Student: How does a small helical binder grip a mostly greasy patch with charged residues at its edges? The target is an SCP2 sterol-binding domain-containing protein from a Myxococcales bacterium.

Target sequence: MPDASTSFTRDIPERIAKNPARASLIGATFVFRITGEGGGTWTVALKDNAGVVPGEAEDADCTLTMTHDAWREISDHPGRAMHHFTSGVVQVTGNAMLAIKLPAIIG

Starting 75-residue minibinder: SRLKMIAEFPEEVRENVLDFMDFLEKEIKRYKKAGKDPAYVKRLEKIYKQAKKYLKENDEEFKRKMKEEKEALAQ

The predicted pose of the binder on its target:
């Protein structure tokens, strides 16, 4: 499974580009804070001019924080995301229910 | 088509919410049967209420988007 940098600079932008109309239907901006070695912070805009940029947008609707290891585990085993959310392994602030829309667009 | 996409996306979101609610129901039942961690059970029950509310809001959002798209096509 690729690291967070590859995910946010290549894989997620490609998935968004394949389906920009669905990004507009979400109408929200997400910040991902991936902590630990190989991590980083990225803003994923899922709106009319959808895309991914490095850094943290001040007006994000939803912020997700997790370790790089947790990112990789969720990417390898998407069915575990619900446990990670309820257990606090993935910390979500802002409008947390918006994260439910993410699998429909970015997988 | 755009109209087809607008119709299908809320149903996909609805399916995700229903899957999450099913997960929460099973987890709550499992922990209650085991007699474990009542604070965690309360957290799960709160999340379940939030998910149920979101399901209703998603259905309303879908209805609005369909109306808007049909009006745009009529122009």
């Amino acid at each position: 499974m690729p690291d967070a940098s590859t995910s946010f600079t290549r894989d997620i932008p490609e998935r968004i580009a394949k389906n920009p109309a669905r990004a507009s239907l979400i109408g929200a901006t997400f910040v991902f804070r991936i902590t630990g070695e190989g991590g980083g912070t990225w803003t994923v805009a899922l709106k009319d001019n959808a895309g991914v940029v490095p850094g943290e947008a001040e007006d994000a609707d939803c912020t997700l924080t997790m370790t790089h290891d947790a990112w990789r585990e969720i990417s390898d085993h998407p069915g575990r995301a619900m446990h990670h959310f309820t257990s606090g392994v993935v910390q979500v602030t802002g409008n947390a229910m918006l994260a439910i829309k993410l699998p429909a667009i970015i997988g | 088509s755009r109209l087809k996409m607008i119709a299908e996306f809320p149903e996909e979101v609805r399916e995700n919410v229903l899957d999450f609610m099913d997960f929460l129901e099973k987890e709550i039942k499992r922990y209650k049967k085991a007699g474990k961690d009542p604070a965690y059970v309360k957290r799960l029950e709160k999340i379940y209420k939030q998910a149920k509310k979101y399901l209703k809001e998603n259905d309303e959002e879908f209805k609005r988007k369909m109306k808007e798209e049909k009006e745009a096509l009529a122009q």

Tutor: The binder's first two helices face a largely helical site, including the target's Leu25, Ile26, Met82, Phe85, Met97 and Ile100, bordered by Arg22 and Lys101. All structures and binding outcomes here are computed predictions, with no assay behind them. Each candidate carries substitutions in the current lead, initially the starting binder, and is compared with it.

Student: The binder's Phe23 rests against the target's Met82 and His83, while Tyr54 meets target Met97 and Gln50 grazes it. Would Phe23→Arg/Gln50→Lys/Tyr54→Arg be a step backward?

Tutor: Yes, predicted binding worsens, and no reliable arrangement of the complex emerges. Placing positive charges against largely nonpolar surface may be costly, though no single substitution can be blamed.

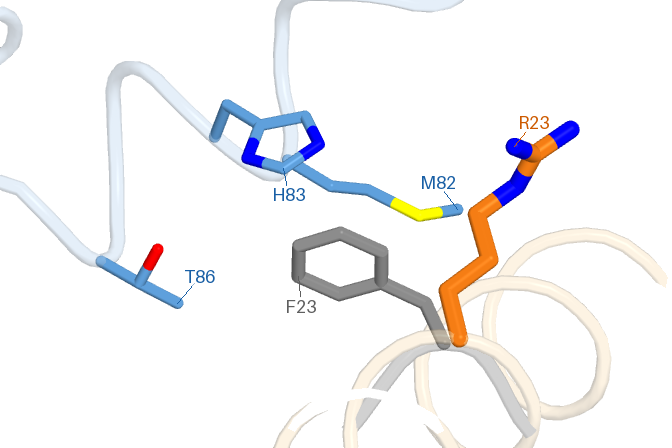
Phe23→Arg overlaid on the lead's pose near target Met82, His83 and Thr86, with the old side chain gray, the new one orange and target residues blue. The close-ups each come from a single predicted structure, whose polar contacts are dashed; some don't hold up in repeat predictions, and the text doesn't count them.

Student: The binder's Glu12 forms a salt bridge with the target's Arg22. Is Glu12→Asp a weaker or stronger partner?

Tutor: Weaker, the prediction suggests, and its placement is uncertain. Aspartate keeps the charge but is one carbon shorter, which might make the bridge harder to form in this particular design.

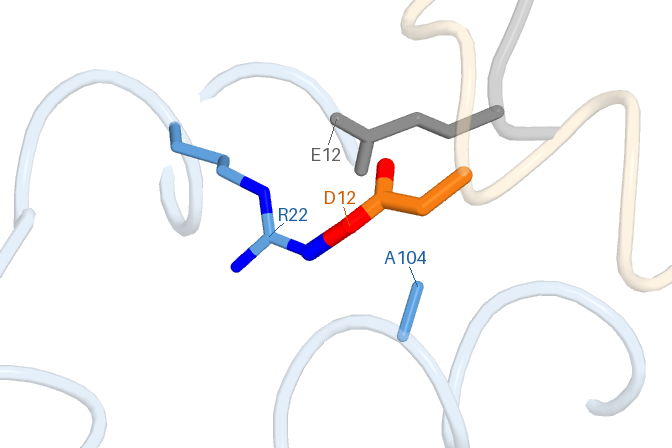
Glu12→Asp with target Arg22 and Ala104.

Student: Ile47, on the binder's second helix, leans against target Phe85. Should Ile47→Asn be considered a gain-of-binding variant?

Tutor: No, it is predicted to lose binding, with no dependable pose. A polar amide is probably a poor replacement for hydrocarbon beside an aromatic ring.

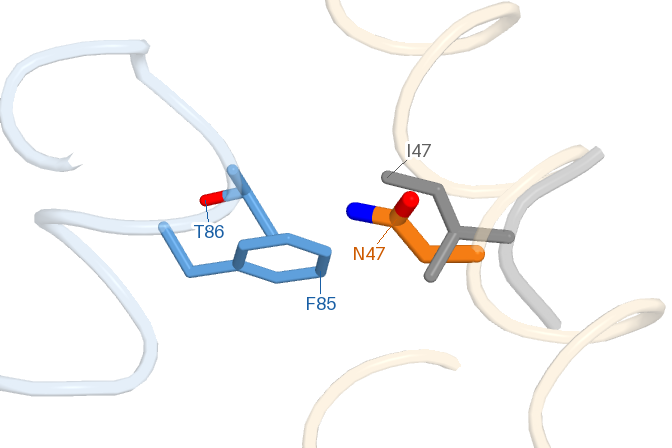
Ile47→Asn overlaid on the lead's pose, with target Phe85 and Thr86.

Student: The binder's Leu24 and Glu27 only brush target Thr86 and His83, respectively. Would Leu24→Phe/Glu27→Pro set the binder back?

Tutor: Yes, modelled binding worsens, and the docking is unresolved. Proline lacks the backbone NH that a helix needs and may distort the first helix, although the bulkier phenylalanine could also contribute.

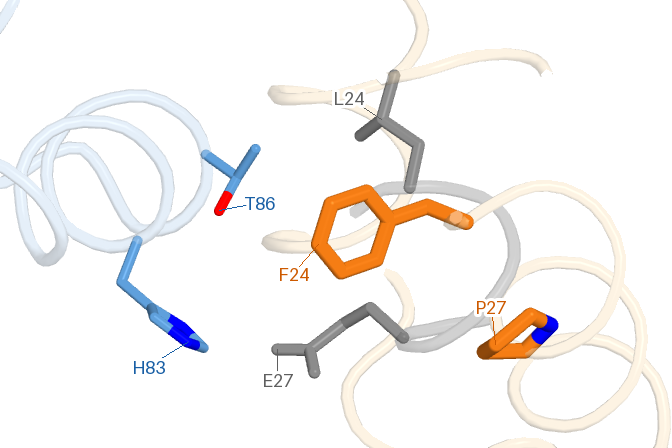
Leu24→Phe/Glu27→Pro overlaid on the lead's pose, with target His83 and Thr86.

Student: The binder's Arg43 hydrogen-bonds to the backbone of target Thr86, and Tyr54 lies against target Met97. Is Arg43→Val/Tyr54→Val weaker or stronger?

Tutor: Weaker, by prediction, and without a trustworthy pose. Valine's side chain cannot make that hydrogen bond, and its branching is unfavorable in helices. Either effect could matter.

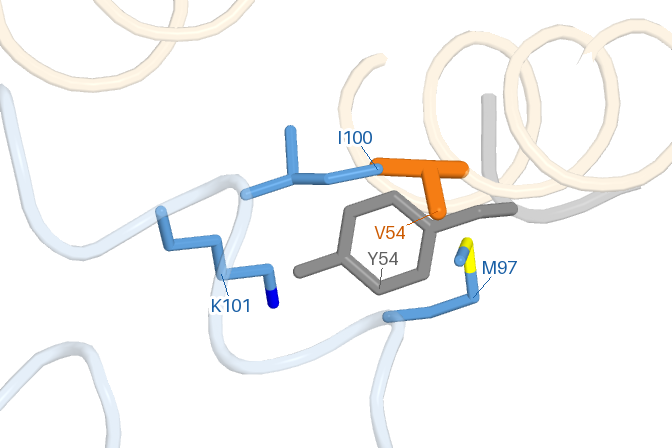
Tyr54→Val with target Met97, Ile100 and Lys101.

Student: Does Tyr54→Ala alone, removing that ring beside target Met97, count as a gain of binding?

Tutor: No, the computed effect is about neutral. Ala54 still touches Met97, and the binder's Gln50 now settles against it too, so the ring seems dispensable. The starting design remains the current lead.

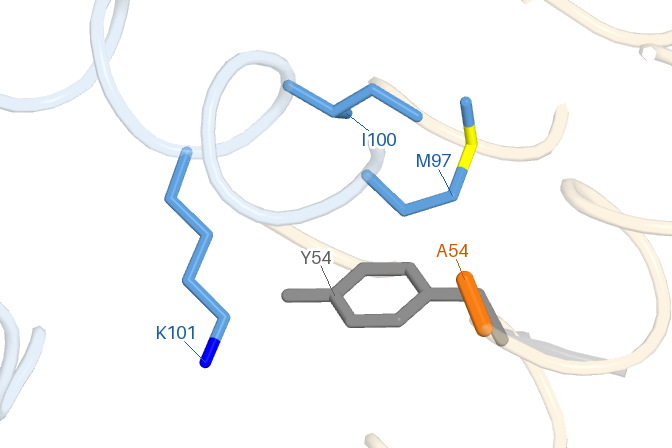
Tyr54→Ala with target Met97, Ile100 and Lys101.

Student: The binder's Phe23 contacts target Met82 and His83, Tyr40 touches and hydrogen-bonds to target Thr86, and Glu61 pairs with target Lys101. Would Phe23→Trp/Tyr40→Gly/Glu61→Arg be a step backward?

Tutor: Yes, predicted binding worsens sharply, leaving no credible pose. Tryptophan may crowd its neighbors, glycine removes a side chain and can loosen a helix, and arginine may repel Lys101. Their effects cannot be separated.

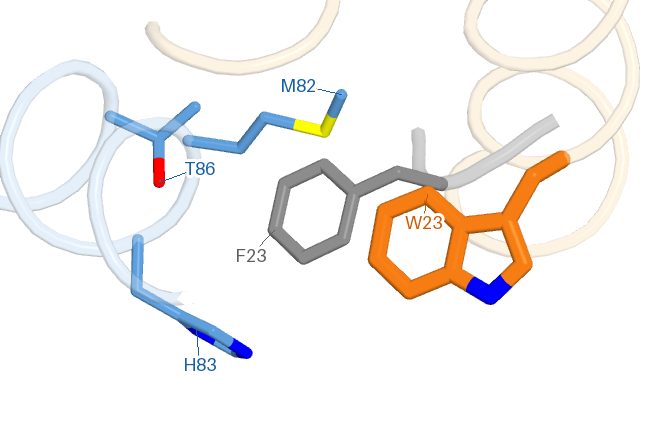
Phe23→Trp overlaid on the lead's pose, with target Met82, His83 and Thr86.

Student: Arg2, near the binder's N-terminus, just skims target Ala21. Does Arg2→Ala make a weaker or stronger partner?

Tutor: A weaker one in the model, with an uncertain placement. So slight a contact does not explain the loss.

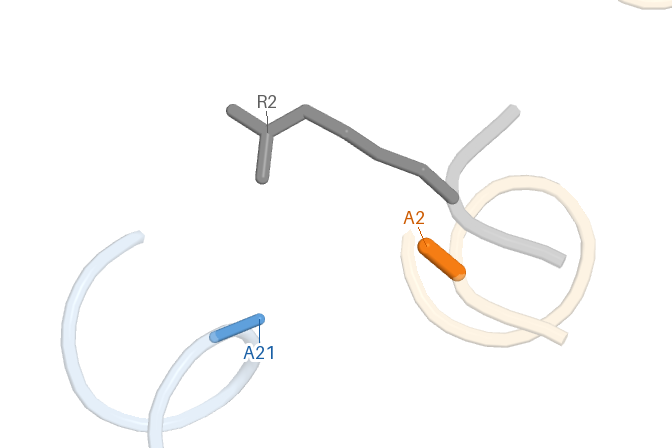
Arg2→Ala with target Ala21.

Student: The binder's Val13 sits against target Lys101. Should Val13→Lys be considered a gain-of-binding variant?

Tutor: No, it is expected to lose binding, and no firm pose is found. Valine can nestle against the hydrocarbon stem of a lysine, whereas a second lysine probably brings like charges together.

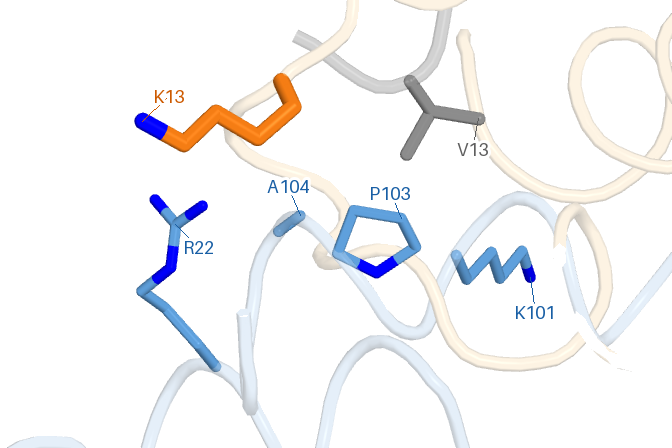
Val13→Lys overlaid on the lead's pose, with target Arg22, Lys101, Pro103 and Ala104.

Student: Take the binder's Phe23 by target Met82 and His83, Arg43 bonded to target Thr86, and Glu61 paired with target Lys101. Would Phe23→Tyr/Arg43→Ala/Glu61→Phe cost the binder ground?

Tutor: Yes, a great deal in the prediction, and the complex is poorly defined. Giving up both a hydrogen bond and a salt bridge could account for that, but the added hydroxyl may share the blame.

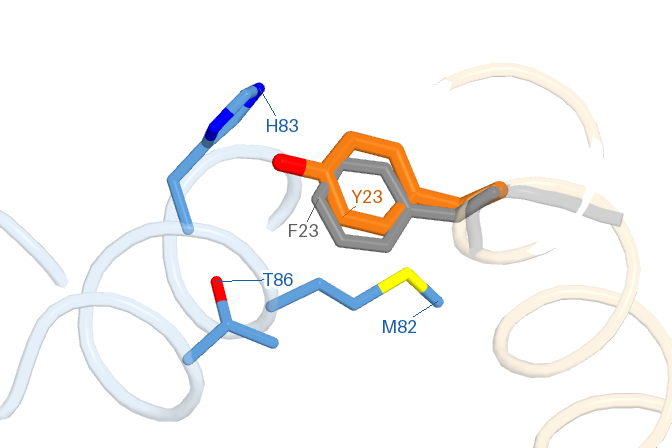
Phe23→Tyr overlaid on the lead's pose, with target Met82, His83 and Thr86.

Student: The binder's Phe20 lies among target Met82, Phe85 and Thr86. With Phe23 and Arg43 placed as before, is Phe20→Trp/Phe23→Leu/Arg43→Ser weaker or stronger?

Tutor: Weaker, it appears from the model, which cannot place it with confidence. Enlarging one ring and replacing the other may spoil the fit around Met82, and serine has far less reach than arginine.

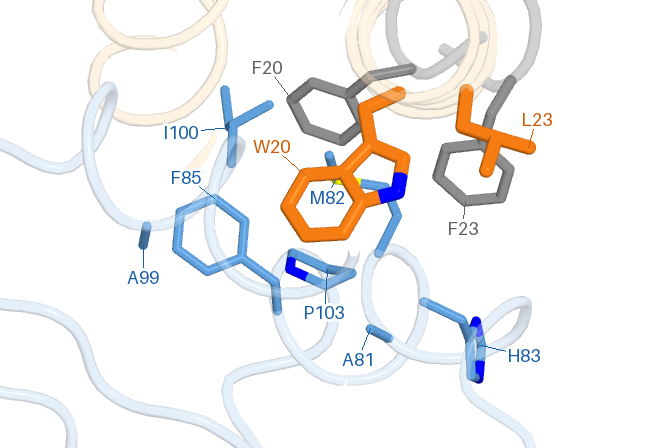
Phe20→Trp/Phe23→Leu with target Ala81, Met82, His83, Phe85, Ala99, Ile100 and Pro103.

Student: The binder's Val17 touches target Ile100, and Tyr40 both contacts and hydrogen-bonds to target Thr86. Is Val17→Phe/Tyr40→Phe a gain-of-binding variant?

Tutor: Yes, it gains predicted binding and becomes the current lead. Phe17 spans target Met97 and Ile100, and the binder's Phe20 now reaches Ile100 too. Phe40 gives up the hydrogen bond and only grazes Thr86, while Ile47 leaves target Phe85. Fuller coverage of the greasy surface plausibly outweighs those losses, though neither substitution is tested alone.

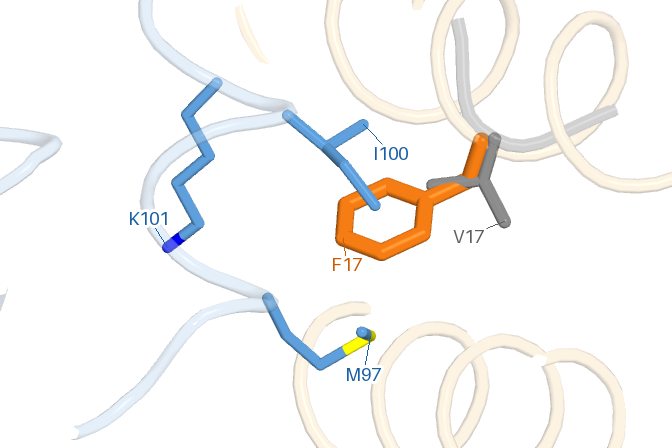
Val17→Phe with target Met97, Ile100 and Lys101.

Student: In this lead, the binder's Phe9 nestles among target Arg22, Leu25, Ile26 and Ala104, while Arg43 hardly reaches target Thr86. Would Phe9→Tyr/Arg43→Tyr be a step backward?

Tutor: Yes, a large one by prediction, with no convincing pose. Burying a hydroxyl in Phe9's mostly nonpolar niche is a likely cost, although Tyr43 cannot be cleared.

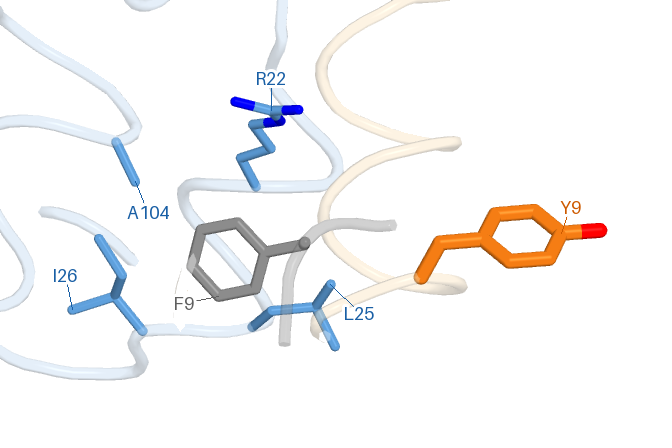
Phe9→Tyr overlaid on the lead's pose, with target Arg22, Leu25, Ile26 and Ala104.

Student: The binder's Phe20 now contacts target Met82, Phe85 and Ile100. Is Phe20→Tyr a weaker or stronger partner?

Tutor: Weaker, as computed. Tyr20 keeps Met82 and Ile100 and hydrogen-bonds to target Thr86, and the backbone of binder Met5 bonds to target Arg22. But Tyr20 loses Phe85, and binder Phe23 loses Met82. The new hydrogen bonds apparently do not repay the lost nonpolar contact.

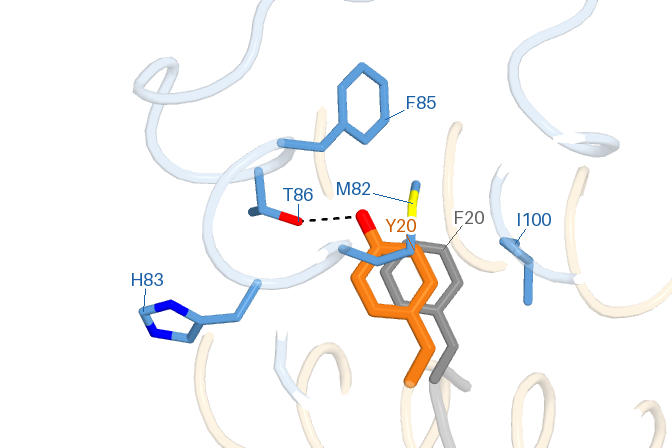
Phe20→Tyr with target Met82, His83, Phe85, Thr86 and Ile100.

Student: The binder's Leu44 rests on target Thr86, while Asp19 and Ala51 lightly touch target Met82 and Met97, respectively. Should Asp19→Tyr/Leu44→Gln/Ala51→Trp be considered a gain?

Tutor: No, it loses heavily in predicted binding, and its position is unresolved. Tryptophan may not fit where alanine sits, and glutamine makes a greasy contact polar, but the cause remains open.

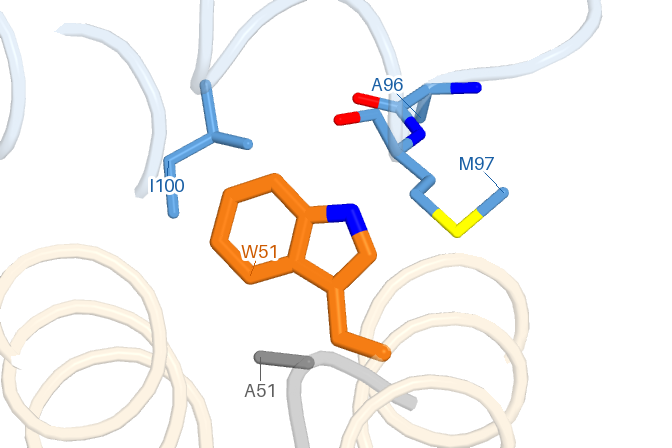
Ala51→Trp with target Ala96, Met97 and Ile100.

Student: Pro10, in the binder's first helix, has no consistent contact with the target. Would Pro10→Phe be a step backward?

Tutor: No, it is a large predicted step forward and becomes the current lead. Phe10 lies against target Leu25, as does binder Met5 now, and Ile47 returns to target Phe85. The ring probably helps cover Leu25, and removing proline may also change how the helix sits.

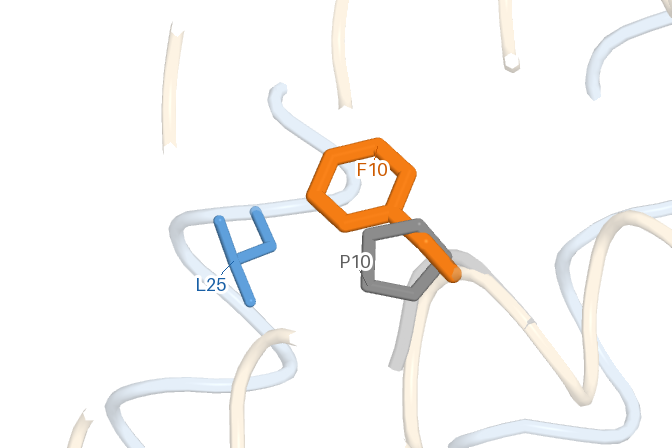
Pro10→Phe with target Leu25.

Student: Here the binder's Glu12 bridges to target Arg22, Tyr54 touches target Asn95 and Met97 and hydrogen-bonds to Asn95, and Lys65 contacts target Leu25. Is Glu12→Asp/Tyr54→Ala/Lys65→Ile weaker or stronger?

Tutor: Stronger, the prediction indicates, so it becomes the current lead. Asp12 keeps the salt bridge, Ala54 retains only Met97, and Ile65 makes no lasting target contact. The binder's Met5, Ile6 and Phe9 gain contacts with target Arg22, Leu25 and Ile105, respectively, while Ile47 loses target Phe85. The first helix may seat more snugly, but no one substitution earns the credit. Since Asp12 alone lowers predicted binding in the starting design, its effect may depend on its surroundings.

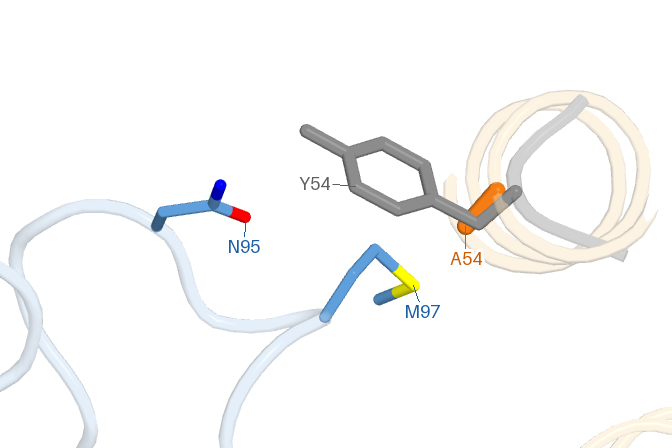
Tyr54→Ala with target Asn95 and Met97.

Student: Which design is best overall?

Tutor: This last one, with a confidently modelled interface and predicted binding far better than the start. It carries Pro10→Phe/Glu12→Asp/Val17→Phe/Tyr40→Phe/Tyr54→Ala/Lys65→Ile.

Final sequence: SRLKMIAEFFEDVRENFLDFMDFLEKEIKRYKKAGKDPAFVKRLEKIYKQAKKALKENDEEFKRIMKEEKEALAQ

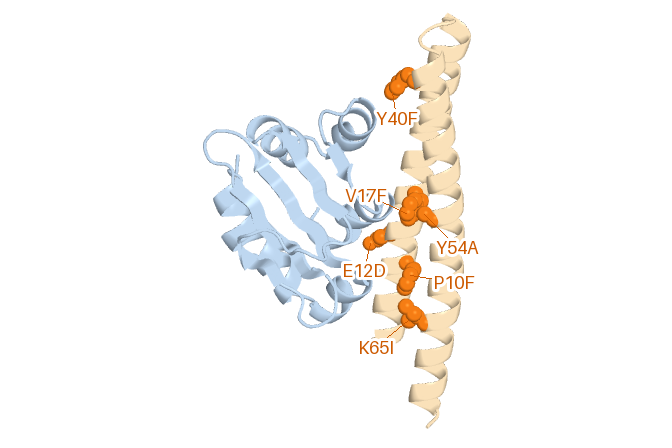
The whole final complex, with the target pale blue, the binder pale orange and side chains that differ from the start as orange spheres.

Student: So what does this target want from a binder?

Tutor: The predictions favor a nonpolar face on the first helix, rich in phenylalanine. The binder's Met5, Ile6 and Phe9 cover the region around target Leu25. Phenylalanine at position 10 gives a large predicted gain, although it is not among the final design's steady contacts. Phe17, Phe20 and Phe23 cover the stretch from target Met97 and Ile100 to Met82, His83 and Phe85.

Around those rings, the favored design has an acid at position 12 for target Arg22, uncharged Val13 against target Lys101, and Asn16 hydrogen-bonded to the backbone of target Ile100. On the second helix, nonpolar Phe40 and Leu44 meet target Thr86, and alanine suffices at position 54, joining Gln50 beside target Met97.

The predictions disfavor lysine at binder position 13, asparagine at 47 and tyrosine at 20, even though that tyrosine adds a hydrogen bond. Losing Arg2 is also unfavorable, for unclear reasons. Tyrosine at 9, proline at 27, tryptophan at 51 and replacements for Phe23 deserve caution, but that evidence comes only from combined substitutions.